Engineer: The target is an S8 family serine peptidase from Chishuiella sp., possibly just one domain of it: MKKIFILSAIIFGLFSCSTNKKTKEKQLTENKDLNYVKNSLIINYDPEIGNEELLKQIEKYGAKIDYKYENFNSVAITIPENKKLEDAEKFFKNVKGVSLISKNYIMKLD

The starting design is a 65-residue minibinder: SELERRLEEAEREARRELSGEDAERAVSYMRMFVAEGAKDYVNLFEEPSEEIMRILRRLLRRIRQ

Here is the predicted structure of the unmutated complex.
Amino acid sequence: MKKIFILSAIIFGLFSCSTNKKTKEKQLTENKDLNYVKNSLIINYDPEIGNEELLKQIEKYGAKIDYKYENFNSVAITIPENKKLEDAEKFFKNVKGVSLISKNYIMKLD
Amino acid sequence: SELERRLEEAEREARRELSGEDAERAVSYMRMFVAEGAKDYVNLFEEPSEEIMRILRRLLRRIRQ
Repeated sequence: MKKIFILSAIIFGLFSCSTNKKTKEKQLTENKDLNYVKNSLIINYDPEIGNEELLKQIEKYGAKIDYKYENFNSVAITIPENKKLEDAEKFFKNVKGVSLISKNYIMKLD
Repeated sequence: SELERRLEEAEREARRELSGEDAERAVSYMRMFVAEGAKDYVNLFEEPSEEIMRILRRLLRRIRQ
């Protein structure tokens, strides 16, 4: 049930990985407060194309669908432990309808 | 509801301090935060800039207080 945590209202995010950006030392400091779930990805899709092929490929890849954020055209997935996050990013980037892929970031308030 | 009232105030403040897409993105995070019970963390679906992180962290704390 519910346990969820089903994140109910979520935005779709642009992949803003300025992670290797060059604002340099300041970015390094900012990134210390931001973590991400190592085996999870957020995948955004074009609403005009929809997510049907994406969902099929998630199952074919062996990934678990954690949440479907239909109002925000995105899906959160957990990849299998025996696969690398980078390989999953490359795989899903080429799936029909996918517009952006990003890491699953967490920001703590304390 | 008090939490919803605080959310509405925070949304207005976010739109005053941020512009365009950044403001709407911050509002979306705050709505998710409230929908999940205003816990002590929020999931971000992209890495935001330092300015957005500071504004968002401040507003989320006010909503939760």

Where do they meet?

Analyst: Binder residues 40 to 44 run alongside target residues 104 to 109, pairing through backbone hydrogen bonds. The binder's third helix covers target M107 and L109, and a binder loop reaches target I42 and Y69. Nothing here has been made or tested; all structures and binding effects are predictions.

Engineer: Take L to I at position 56, in the third helix, where leucine rests on target M107. My colleague thinks this mutant binds more poorly than the starting design, our first baseline. Is that true?

Analyst: Yes, the prediction agrees. No reliable bound arrangement emerges, so new contacts are unknown. Isoleucine branches close to the backbone, which may suit the helix and its fit against methionine less well.

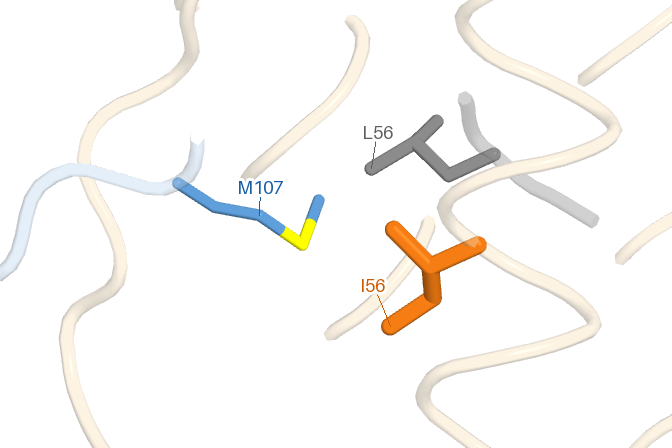
L to I at binder position 56 beside target M107, with the old side chain gray, the new one orange and target residues blue. Here and below, any dashes link polar atoms that lie close in one sampled model; only those that persist from model to model count as bonds in the text.

Engineer: Does L to K at position 56, replacing that same contact with target M107, do anything to binding?

Analyst: Yes, it greatly weakens predicted binding, and the binder's placement is uncertain. Lysine probably brings a charge where a hydrophobic contact is needed.

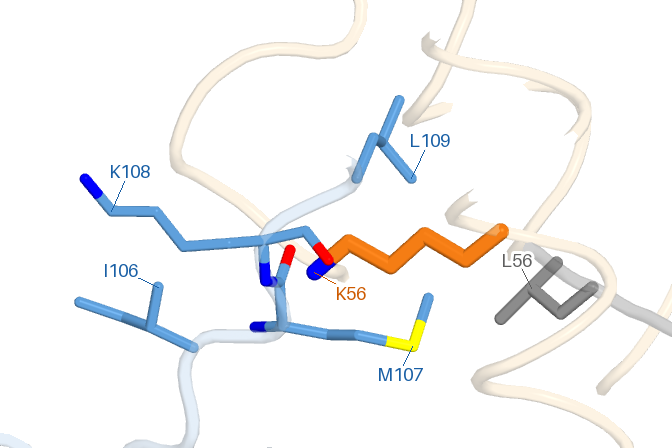
L to K at binder position 56, overlaid on the baseline pose, with target I106, M107, K108 and L109.

Engineer: Binder F45, in the loop, touches target I42 and Y69 and has a backbone hydrogen bond with target S102. Say what F to M at position 45 does to the interaction.

Analyst: It tightens the modelled interaction considerably and becomes the baseline. The binder shifts: M45 keeps target I42 and Y69, adds F72 and S74, and has its backbone hydrogen bond with target N44 instead. A flexible hydrophobic chain likely settles into this patch better than a rigid ring.

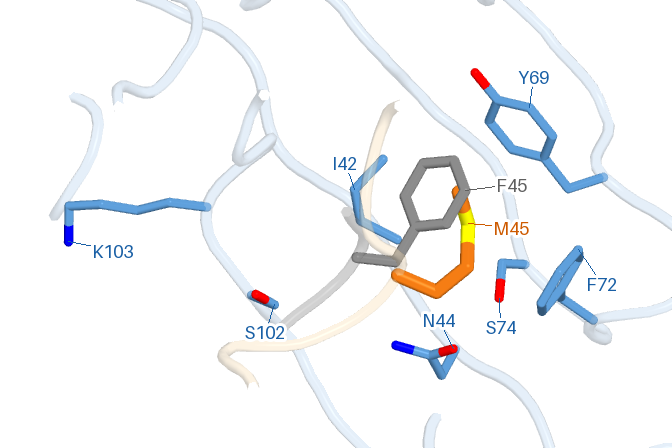
F to M at binder position 45, among target residues including I42, N44, Y69, F72 and S74.

Engineer: Y29, in the binder's second helix, now lies against target F72. Would Y to W at position 29 outcompete the baseline?

Analyst: No, it is predicted to lose by a wide margin, with no dependable pose. Tryptophan is still aromatic, but its larger ring system may not fit there.

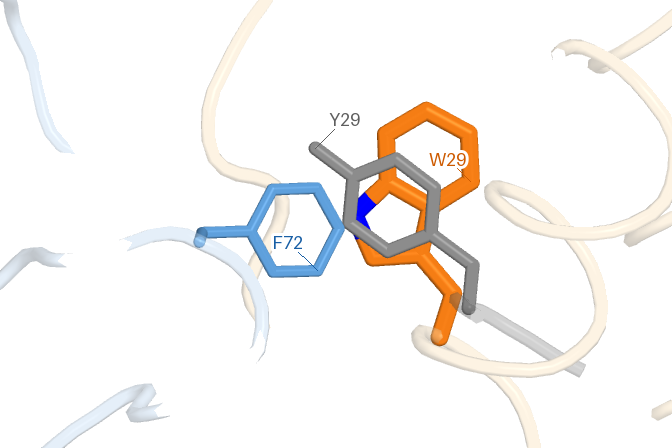
Y to W at binder position 29, with target F72.

Engineer: Binder R61, in the third helix, leans on target L109 and hydrogen-bonds to its backbone. Briefly, what is the expected effect of R to W at position 61?

Analyst: It is expected to diminish binding sharply. W61 finds no lasting contact and the binder moves. Binder A35 and N43 settle against target Y67 and N104, respectively, while binder Y29 leaves target F72. Tryptophan apparently cannot replace arginine's combination of reach and hydrogen bonding.

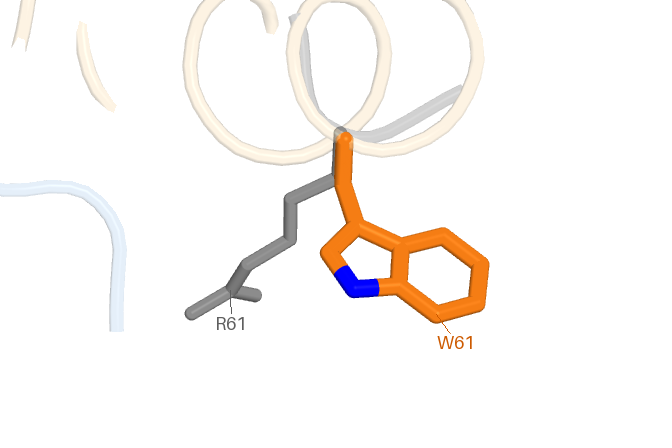
R to W at binder position 61, with the old binder overlaid on the new pose and no target residue near enough to draw.

Engineer: Does L to F at position 56, the leucine against target M107, make this a better binder?

Analyst: No, a much worse one in the prediction, with no trustworthy placement. Given the isoleucine result too, hydrophobicity alone seems insufficient; leucine's shape probably matters.

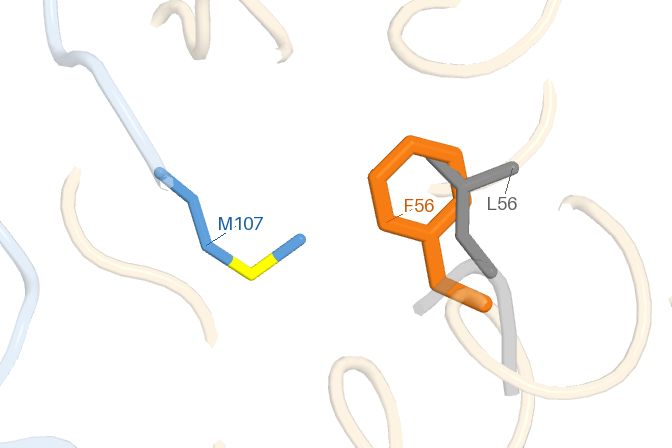
L to F at binder position 56, with target M107.

Engineer: Binder D40, in the loop before the strand, pairs backbones with target L109 and starts out near the like charge of target D110. Is my colleague right that D to W at position 40 binds more poorly than the baseline?

Analyst: Yes, far more poorly, as computed. The complex is too uncertain to read contacts from. The charge is gone, but a bulky ring may disturb the loop leading into the strand.

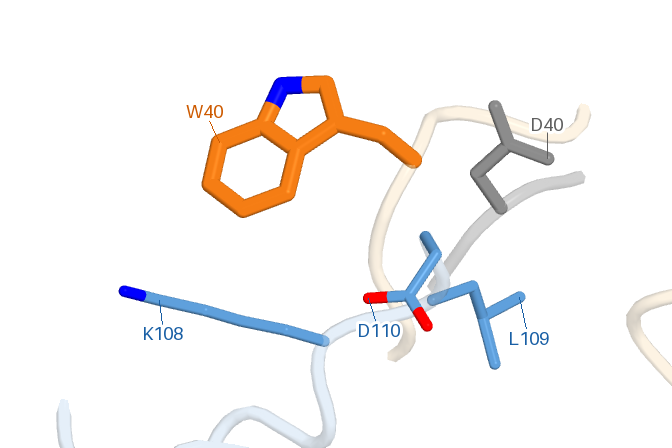
D to W at binder position 40, with target K108, L109 and D110.

Engineer: N43, on the binder's strand, hydrogen-bonds to target N104. Does N to V at position 43 affect binding at all?

Analyst: Yes, it strengthens predicted binding, and we carry it forward alongside M45. V43 only grazes target I42, Y69, N104 and Y105, while binder R64 gains contact with target L109. Valine favors strand geometry, so it may help by steadying the paired backbone.

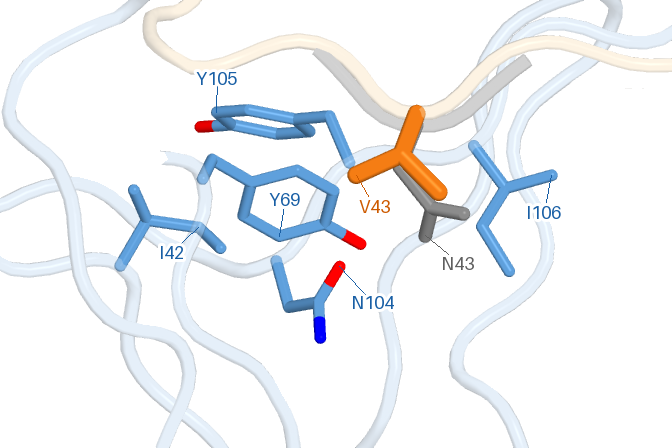
N to V at binder position 43, with target I42, Y69, N104, Y105 and I106.

Engineer: Back to the aspartate that pairs with target L109, near target D110. What does D to E at position 40 do to the interaction?

Analyst: It loosens the modelled interaction greatly. Yet the backbone bond survives, the like charges are no longer close, and binder V43 gains contact with target Y69. Those contacts don't explain the loss. Since tryptophan also fares badly, the loop may depend on aspartate's short side chain.

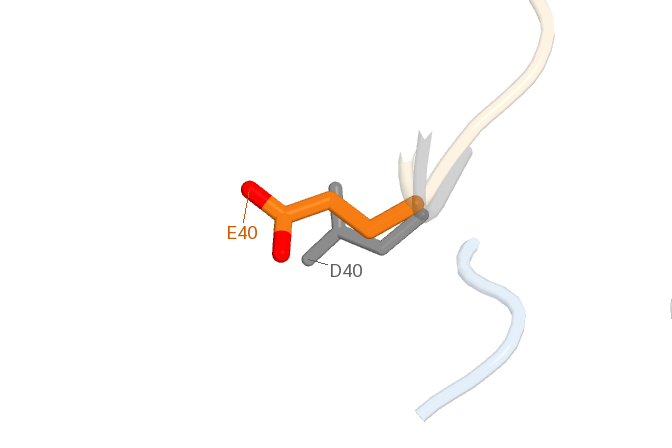
D to E at binder position 40, with the old binder overlaid on the new pose and no target residue near enough to draw.

Engineer: Binder R57, in the third helix, covers target M107 and L109 and hydrogen-bonds to the backbones of target D33 and K108. Would R to K at position 57 outcompete the baseline?

Analyst: Yes, it is predicted to, and K57 joins the baseline. Lysine keeps both hydrophobic contacts and trades the backbone bonds for a salt bridge with target D33. That pairing plausibly helps, even though binder E50 now sits near the like-charged target E30.

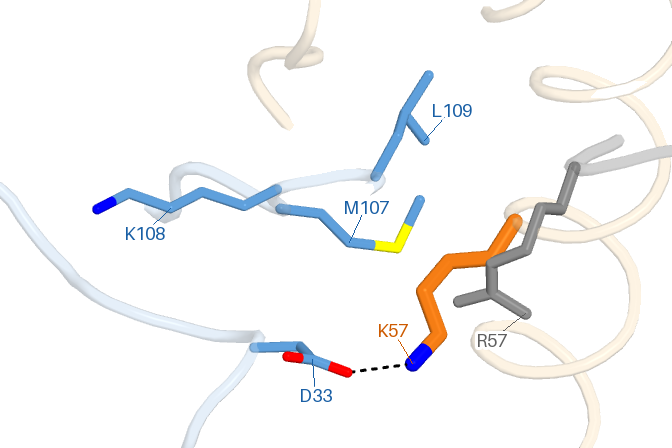
R to K at binder position 57, with target D33, M107, K108 and L109.

Engineer: Binder E46, in the loop, rests against target L100. In short, what should I expect from E to W at position 46?

Analyst: Expect much weaker binding; the prediction cannot place the binder with confidence. A neighboring leucine might seem to invite a hydrophobic partner, but tryptophan may be too bulky for this loop.

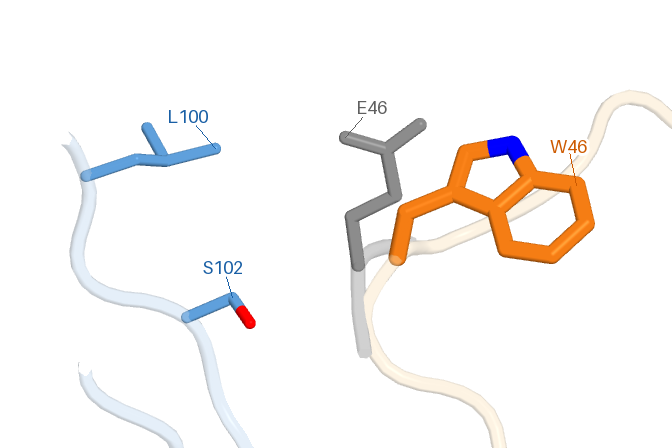
E to W at binder position 46, with target L100 and S102.

Engineer: Binder L44, just past the strand, pairs backbones with target Y105 and touches target M107. Does L to Y at position 44 improve the binder?

Analyst: No, it is computed to be far worse, and no clear pose emerges. Tyrosine could form the same backbone bond, so its larger, rigid side chain is the likely trouble.

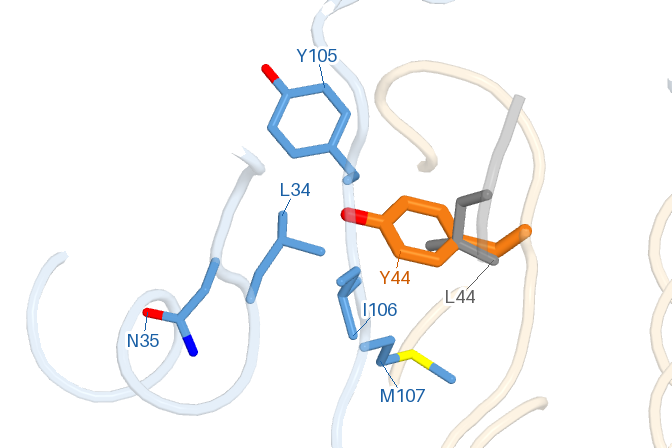
L to Y at binder position 44, overlaid on the baseline pose, with target residues including L34, Y105 and M107.

Engineer: My colleague thinks N to replace that leucine, meaning L to N at position 44 beside target Y105 and M107, binds more poorly than the baseline. True?

Analyst: Yes, the predicted loss is large, and the pose is again unresolved. Asparagine is near leucine in size but polar. Together, these mutants suggest a need for both moderate size and hydrophobicity.

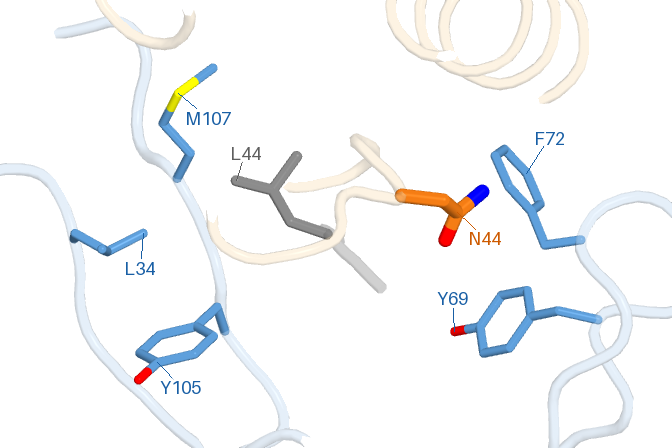
L to N at binder position 44, overlaid on the baseline pose, with target residues including Y69, Y105 and M107.

Engineer: Binder K57 has its salt bridge with target D33 and lies across target M107 and L109. Does K to H at position 57 change binding?

Analyst: Not really; it is predicted to be neutral, so lysine stays. Histidine touches the same residues without the salt bridge and hydrogen-bonds to the backbone of target K108. Binder V43 gains target Y69, while binder R64 loses target L109. The salt bridge therefore looks replaceable, perhaps offset by these other contacts.

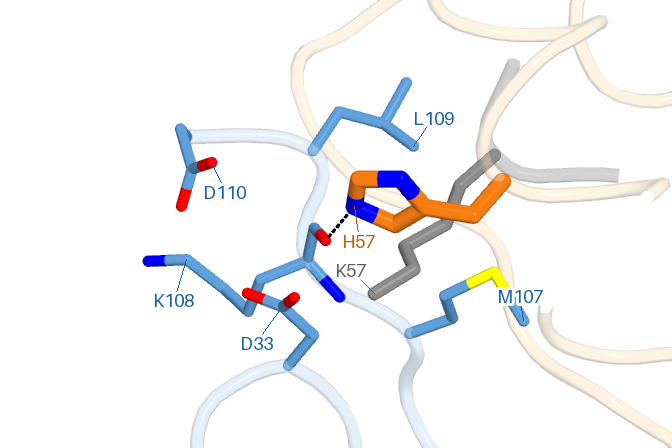
K to H at binder position 57, with target D33, M107, K108, L109 and D110.

Engineer: Binder M45 nestles against target I42, Y69 and F72, with a backbone hydrogen bond to target N44. Say what M to Q at position 45 does.

Analyst: It loosens the predicted interaction markedly. Q45 only skims target I42, F72, S74 and S102. Binder E47 gains contact with target L34 but loses its hydrogen bond to target Y105. Glutamine has similar length and flexibility, so methionine's nonpolar character is probably essential too.

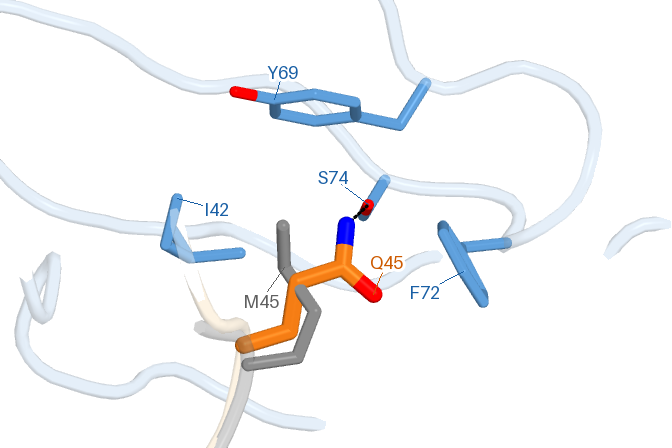
M to Q at binder position 45, with the old binder overlaid on the new pose and target I42, Y69, F72 and S74.

Engineer: S28, in the binder's second helix, touches target F72. Would S to M at position 28 outcompete the baseline?

Analyst: No, it is expected to lose heavily. M28 reaches target Y69 as well as F72, but the binder shifts. Binder V43 gains target V37 and N104, and binder L44 settles against target Y105. Meanwhile, binder Y29 and M32 both leave target F72, and M45 loses its backbone bond with target N44. The longer side chain seems to displace its neighbors.

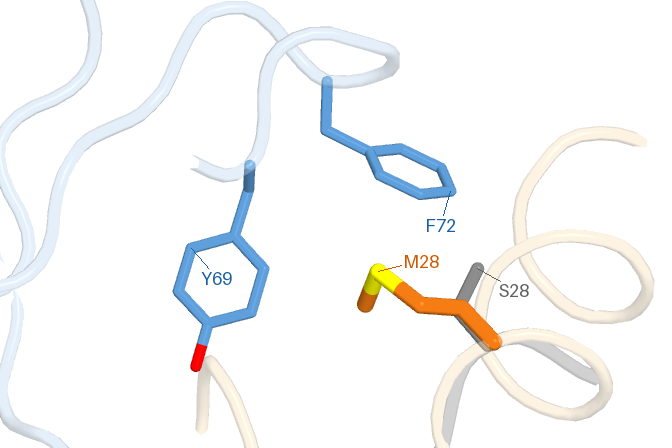
S to M at binder position 28, with the old binder overlaid on the new pose and target Y69 and F72.

Engineer: Binder L56 still rests on target M107. What is the expected effect of L to I at position 56 on this baseline?

Analyst: It is expected to diminish binding greatly. This time there is a readable pose, and I56 keeps its contact with target M107. However, binder P48 leaves target L34, and binder E50 moves away from target E30. The altered branching may nudge the helix and preceding loop, though the contacts don't fully explain so large a loss.

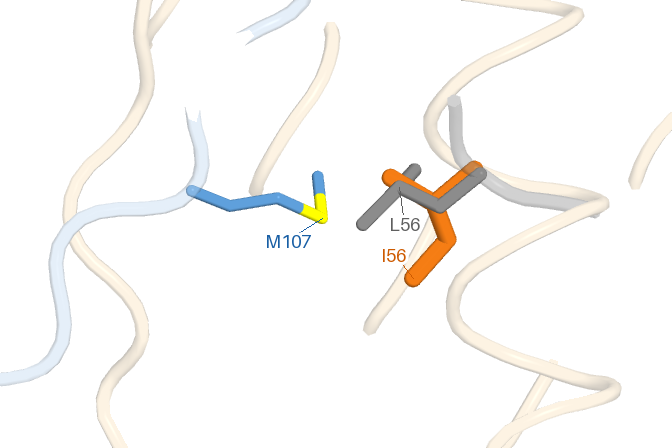
L to I at binder position 56, with target M107.

Engineer: Which design comes out best overall?

Analyst: The one combining F to M at position 45, N to V at position 43 and R to K at position 57. It has a confidently modelled interface and is predicted to bind far better than the start: SELERRLEEAEREARRELSGEDAERAVSYMRMFVAEGAKDYVVLMEEPSEEIMRILKRLLRRIRQ

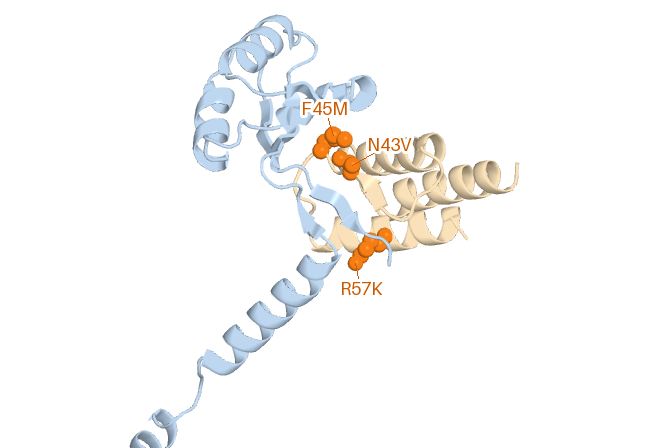
The whole final complex, with the target pale blue, the binder pale orange and side chains that differ from the start as orange spheres.

Engineer: So what does this target want from a binder?

Analyst: The predictions favor backbone pairing with target Y105, M107 and L109 through binder positions 44, 42 and 40, with strand-friendly valine at 43 and short aspartate at 40. Target M107 wants close-fitting hydrophobic cover, notably leucines at binder positions 44 and 56. Around target L109, binder F33 and L60 supply nonpolar contact, and R61 adds a hydrogen bond. Lysine or histidine suits binder position 57, beside target D33.

For the patch at target I42, Y69 and F72, they favor flexible, nonpolar methionine at binder position 45, with small serine at 28 leaving room for Y29 and M32.

They disfavor polar replacements at binder positions 44, 45 and 56, and extra bulk at 28, 29, 40, 44, 46, 56 and 61. Even conservative mutations, such as isoleucine at 56 or glutamate at 40, carry a predicted cost.